# Side-chain preferences of a minibinder for a Rhodococcus protein

A tryptophan, flanked by a proline and a phenylalanine, marks the binding site on the target, a pyridoxamine 5'-phosphate oxidase family protein from Rhodococcus. The binder is a 77-residue minibinder. All structures and binding effects described here are computed, not measured.

Target sequence: MVKDNVRSLHSLLSCVETVMLTTIDDHYWLISRPMMLQIDTDLQSQGILHLFAPARSRAITHIAARAAVNVSFASLTRSVSLSGTADFTTDRATVERAWHDRLDPWFPHGAAQVALIEVTIDEARLWNSPDAVAETRWHVG

Starting binder sequence: GLSKDEQIVAALKVLLRPQLLEEAEKVYLKNPGASNAELEELVFDATQDAGLYFFSKEDIQSAIAEAKAEVARRSGN

Modelled complex:
């Protein structure tokens, strides 16, 4: 059931500090970089994941041109692949309203350095086994 | 006391400072006539995409100074 799968996703991601965000570049290559994950209530209520990124990074340029993205995490025992669509804002008031004090050491130049990325999750795939054969897949939303 | 995030960033700055220096040197060599202010902006931009965004303005200034000194040492040989 969708709400059970979202609860499982929330639980898995609450222990994760860094995820890989994959975007599509102007040569149609898949480009990945680490992103700091911030879990909030929008994941549970709307299937939306919030990520904070440097505003001047290529990730923002890529998303502006091609909104399809993937968010992933992999470990020995747990892995996730989230397919979705991204949008972003550099609006200072919006970034500041979403800001958490834990981000301060990561972004020493403040809110002007930062874009808020919203990933609307379309499909989630979870692996909760050392052999990665116990796949759970569902459409979110 | 330092928060967990402050401790992680402090550790990453130690581990990744060589990468910051490499970026500063690349910027300097590509822009030999640039002012310090221009170099700071260019290095800042490079850090935002290279996973080095947690380095402060002071860290960037220090890296530029070190990069200039290193280039000068190589030229003096």

Initially, binder I8, V9, L12, Y53 and F54 gather around this tryptophan, target W106, while acidic binder residues pair with target R56, R58 and R102. Each design mutates the reference, meaning the best binder so far, and replaces it only if predicted to bind better.

## 1. G to D at position 51

Benchmarked against the reference, this variant ranks higher for predicted binding. The binder's loop glycine has no steady partner, whereas aspartate forms a salt bridge with target R33. The added charge pair probably explains the gain, and D51 is carried forward.

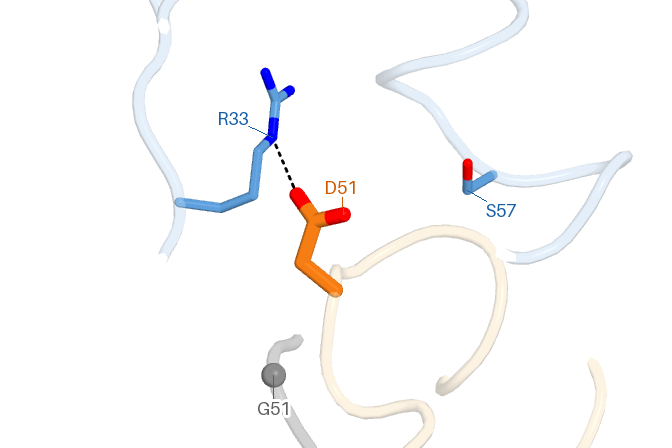
G to D at position 51 near target R33 and S57, with the old side chain gray, the new one orange and target residues blue. Dashes in these pictures mark polar contacts in a single prediction; only those that persist from model to model count as bonds in the text.

## 2. L to I at position 12

This mutation is predicted to leave a poorer binder than the reference. Leucine in the binder's first helix reaches target P34 and W106; isoleucine reaches only W106. Branching closer to the backbone seems less suited to spanning both rings.

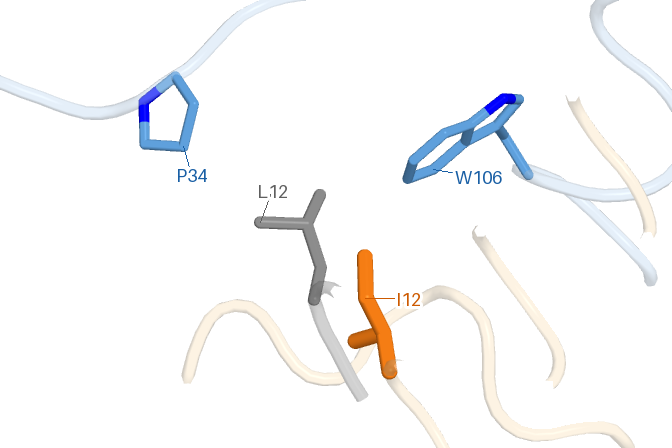
L to I at position 12, with target P34 and W106.

## 3. Y to M at position 53, F to W at position 55

In silico, these mutations should lower affinity. Binder Y53 lies against target P54, W106 and F107, of which methionine retains only P54. Binder position 55 keeps its backbone hydrogen bond to target H109. Lost aromatic packing is a plausible cause, although neither loop mutation is isolated.

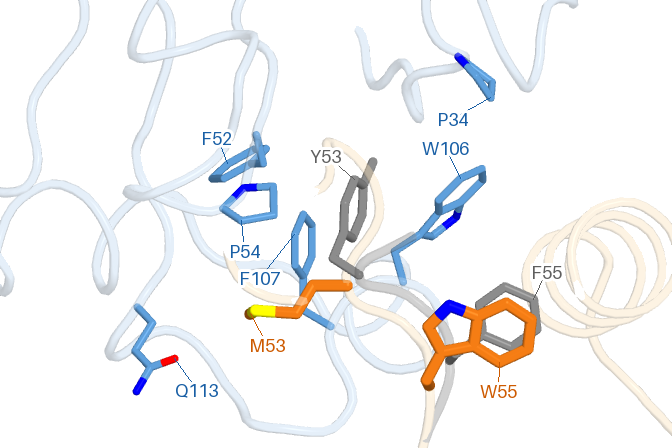
Y to M at position 53 and F to W at position 55, with target P54, W106 and F107.

## 4. F to L at position 44, Y to F at position 53

Relative to the reference, this pair is expected to make an equivalent binder. Leucine in the binder's second helix still meets target H109, and binder F53 preserves the tyrosine's contacts, suggesting that the hydroxyl is dispensable. Neither mutation is kept.

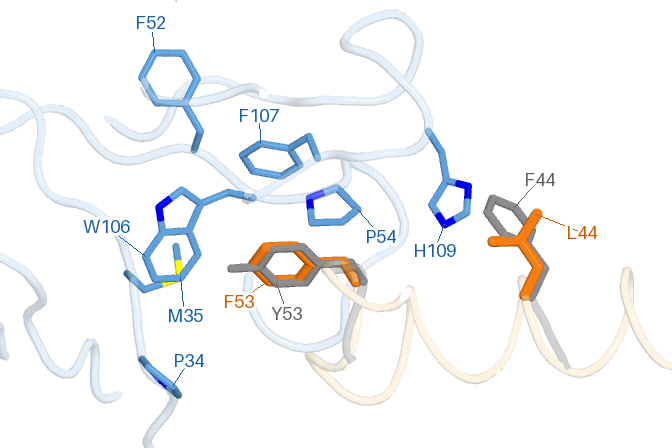
F to L at position 44 and Y to F at position 53, with target P54, W106, F107 and H109.

## 5. V to R at position 9

With arginine in place, predicted engagement is far worse than for the reference. Valine in the binder's first helix rests on target P105 and W106. The variant cannot be placed reliably, so its contacts are unknown, but a long, charged side chain probably fits this nonpolar patch badly.

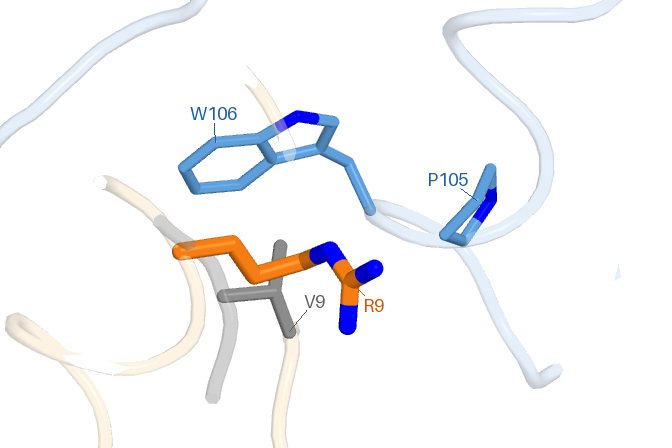
V to R at position 9, with target P105 and W106.

## 6. E to F at position 6, F to I at position 54

The modelled grip of this variant loosens. Binder E6 leans on target P105, which phenylalanine only grazes, while binder I54 still meets target W106. Either weaker proline contact or the missing ring at position 54 could be responsible.

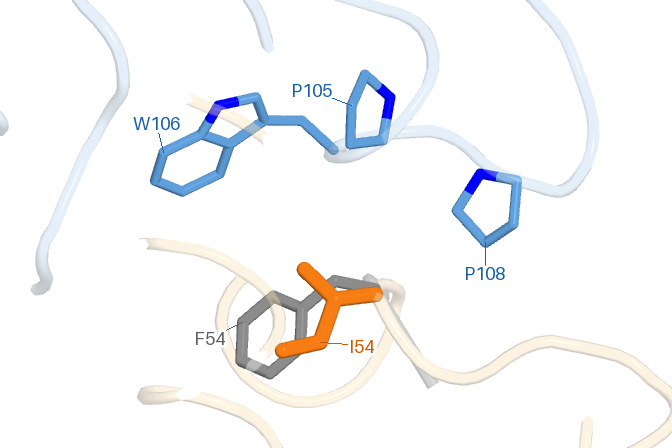
F to I at position 54, with target P105, W106 and P108.

## 7. F to Y at position 44, F to L at position 54

Against the reference, this variant ranks lower for predicted binding. Binder Y44 retains target H109 and adds a hydrogen bond to target Q113. Binder L54, however, only brushes target W106 and P108, and binder Y53 loses W106. Thinner packing around the tryptophan may outweigh the new bond.

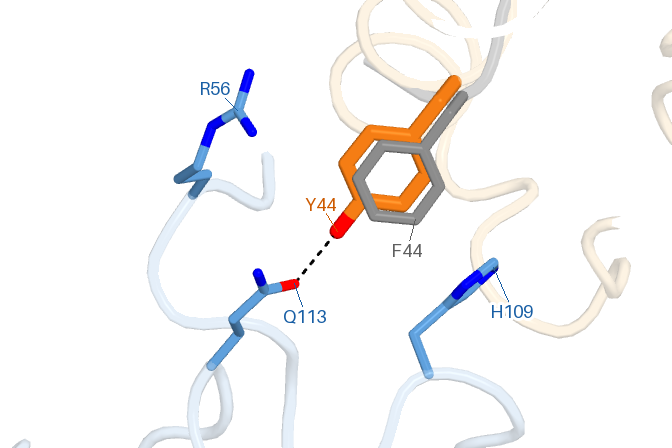
F to Y at position 44, with target R56, H109 and Q113.

## 8. F to Y at position 44

Alone, this mutation is predicted to leave binding about unchanged, and it is not kept. Either ring contacts target H109, and the bond to target Q113 does not recur. This points to leucine at binder position 54 as the preceding design's liability.

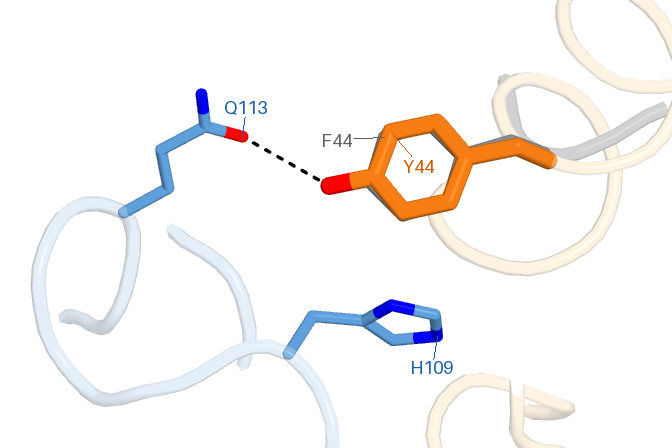
F to Y at position 44, with target H109 and Q113.

## 9. D to N at position 5

In silico, this mutation should reduce affinity. From the binder's first helix, both side chains touch and hydrogen-bond to target W106, but neutral asparagine gives up the packing and salt bridge with target R102. The negative charge therefore appears to matter.

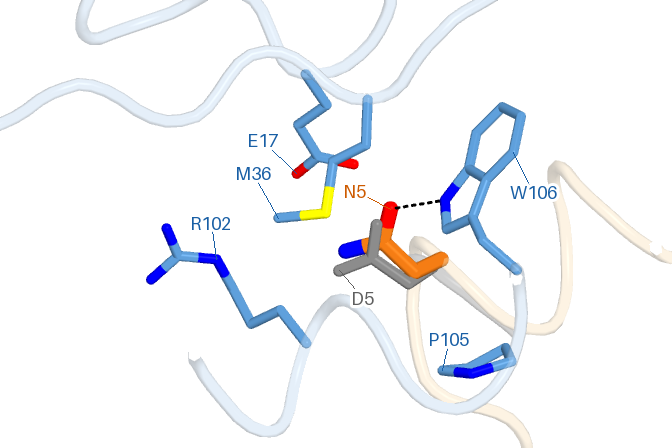
D to N at position 5, with target R102 and W106.

## 10. S to L at position 56

Relative to the reference, this mutation is expected to make a far poorer binder. The binder's loop serine skims target P108 and H109; leucine settles against P108, while binder Q48 loses target P54. Extra bulk may disturb the loop's seating, but the contacts do not explain so large a decline.

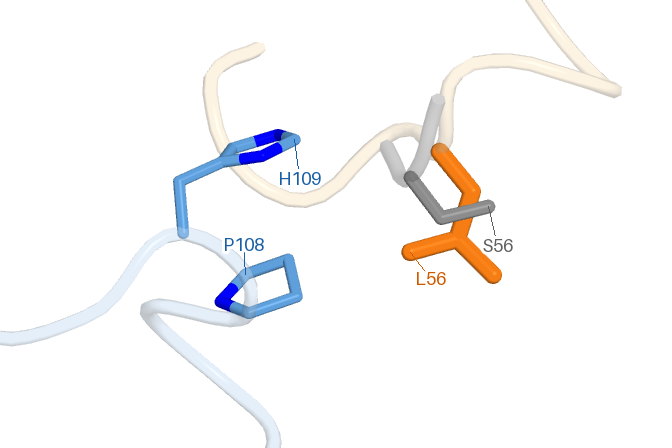
S to L at position 56, with target P108 and H109.

## 11. F to L at position 54, K to E at position 57

With both mutations in place, modelled engagement is worse than for the reference. Binder position 57, in the third helix, hardly reaches target H109 with either charge. Binder L54 again makes only glancing contact with target W106, and binder D5 and Y53 stop packing against it. The recurrence implicates leucine, without excluding the charge reversal.

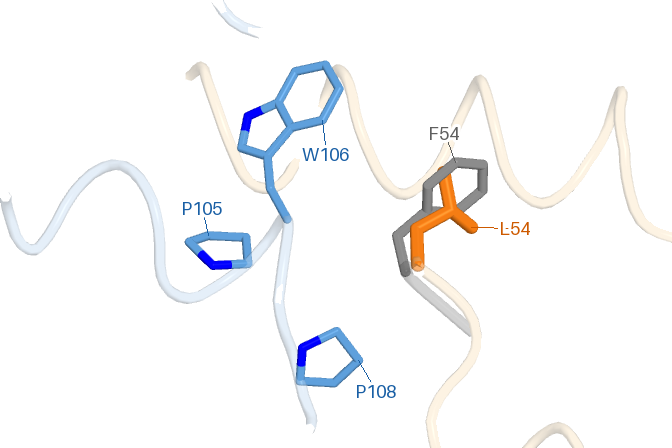
F to L at position 54, with target P105, W106 and P108.

## 12. I to A at position 8, D to G at position 51

The predicted grip neither tightens nor loosens appreciably, so the reference stands. Binder I8 touches target E17, T18 and W106, whereas alanine keeps only W106. Glycine forfeits the salt bridge to target R33, while binder D49 gains one to target R58. Opposing effects may be cancelling.

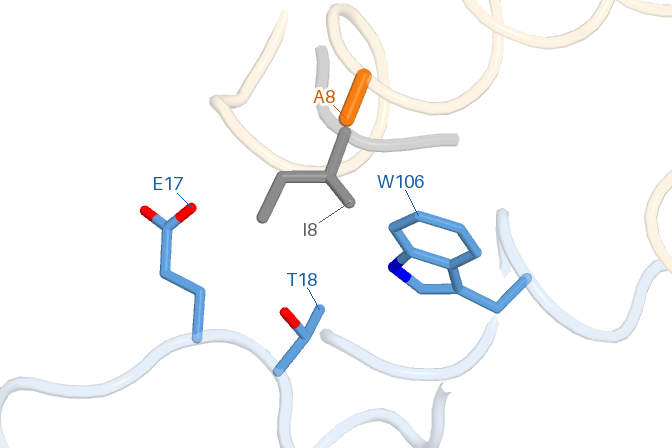
I to A at position 8, with target E17, T18 and W106.

## 13. I to A at position 8

Benchmarked against the reference, the single mutant ranks higher for predicted binding. Alanine gives up target T18 but retains E17 and W106, and binder D49 gains a salt bridge to target R56. A smaller side chain may let the first helix sit more comfortably, a benefit apparently offset earlier by removing D51. A8 is carried forward.

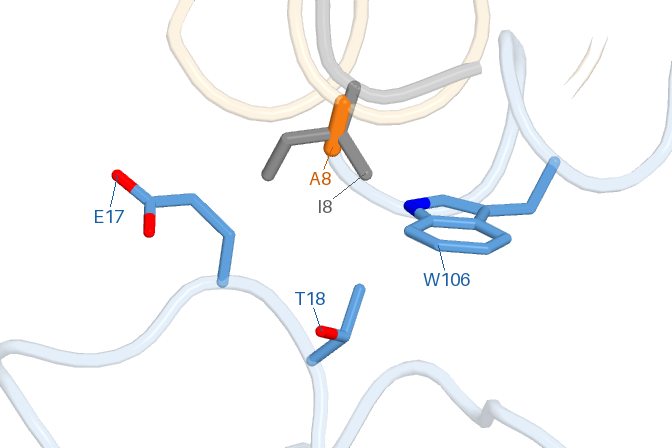
I to A at position 8, beside target E17, T18 and W106.

## 14. K to P at position 4, F to Y at position 54

These mutations are predicted to leave a poorer binder than the reference. Proline largely gives up the lysine's contact with target E17, while tyrosine stays against target W106. Binder A8 also loses target E17, and binder D45 and Q48 lose packing against target R56. Proline may unsettle the first helix, or the hydroxyl may fit poorly.

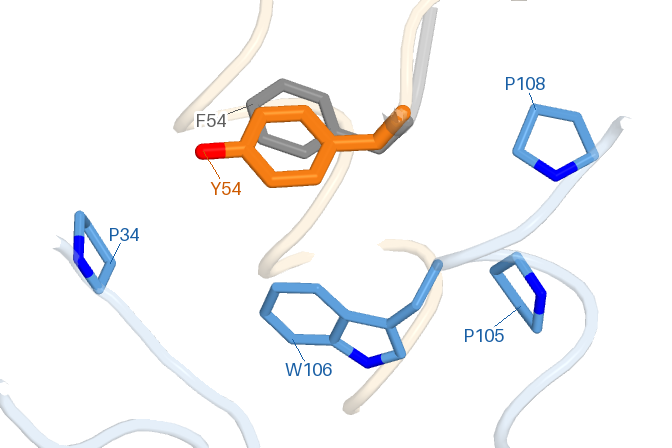
F to Y at position 54, with target P34, P105, W106 and P108.

## 15. F to I at position 44, D to E at position 49

In silico, these second-helix mutations should raise affinity. Isoleucine maintains contact with target H109, and binder position 49 exchanges its salt bridge to target R56 for a backbone-to-backbone hydrogen bond with target R58. Binder K4 gains a salt bridge to target E17, while binder Q48 leaves target R56. Neither mutation can be credited alone, and both are carried forward.

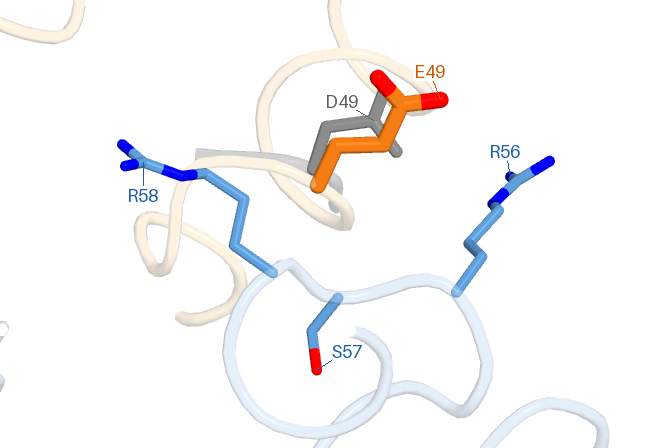
D to E at position 49, with target R56, S57 and R58.

## 16. F to Y at position 54

Relative to the reference, this mutation is expected to make a far poorer binder. Beyond target W106, tyrosine reaches M35, M36 and F107 and hydrogen-bonds to the M36 backbone. The binder shifts, however: its K4 loses the salt bridge to target E17, and its D5 loses packing against target R102 and the hydrogen bond to W106. Accommodating the hydroxyl seems to cost the first helix its anchors.

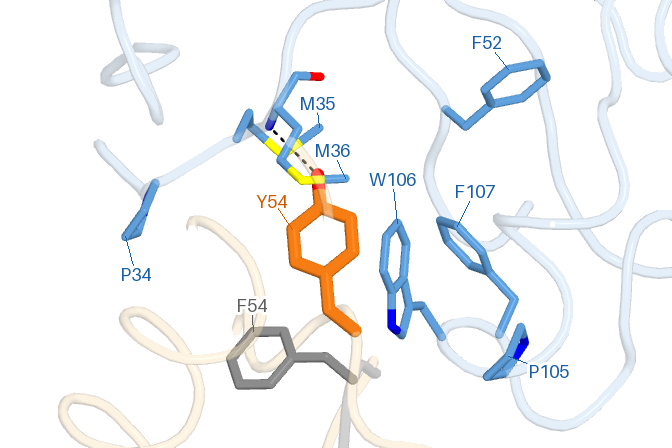
F to Y at position 54, with target M35, M36, W106 and F107.

## 17. A to F at position 50

With phenylalanine in place, predicted engagement roughly matches the reference, which is retained. The binder's loop alanine has no steady partner; the ring reaches target R58, but binder K4 loses its salt bridge to target E17. The two changes may balance.

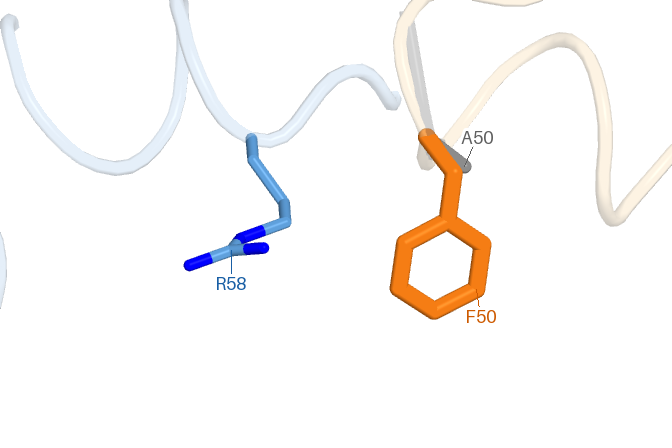
A to F at position 50, with target R58.

## What the predictions favor

The best binder is design 15, which carries A8, I44, E49 and D51. It is predicted to bind far better than the starting binder, with a confidently modelled interface.

Final binder sequence: GLSKDEQAVAALKVLLRPQLLEEAEKVYLKNPGASNAELEELVIDATQEADLYFFSKEDIQSAIAEAKAEVARRSGN

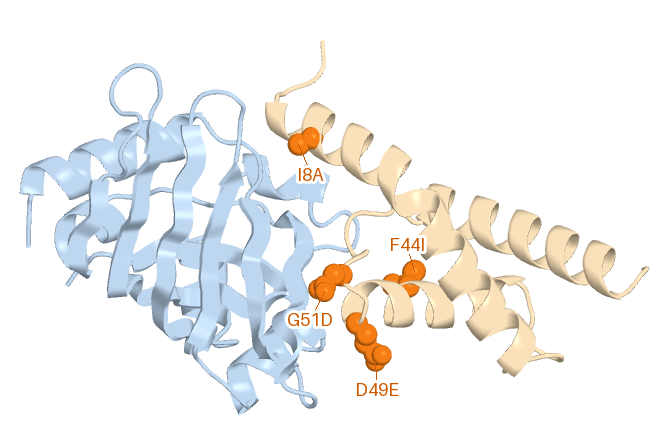
The final complex, with the target pale blue, the binder pale orange and side chains that differ from the start as orange spheres.

The predictions favor a closely fitted nonpolar cluster around target W106. On the binder, this means a small alanine at position 8, valine at 9, leucine at 12, an aromatic ring at 53 and phenylalanine at 54. Complementary charges surround the cluster: binder D5, D45 and D51 pair with target R102, R56 and R33, respectively, and binder K4 with target E17. Single mutations support the acids at 5 and 51. Binder position 44 accepts several bulky side chains against target H109, with I44 favored in combination with E49.

The predictions disfavor arginine at binder position 9, leucine at 56 and tyrosine at 54 most strongly, followed by isoleucine at 12 and asparagine at 5. Designs lacking a ring at 53 or 54 also fare worse, though each carries a second mutation. New contacts appear to offer little when they displace those already holding the binder around the tryptophan.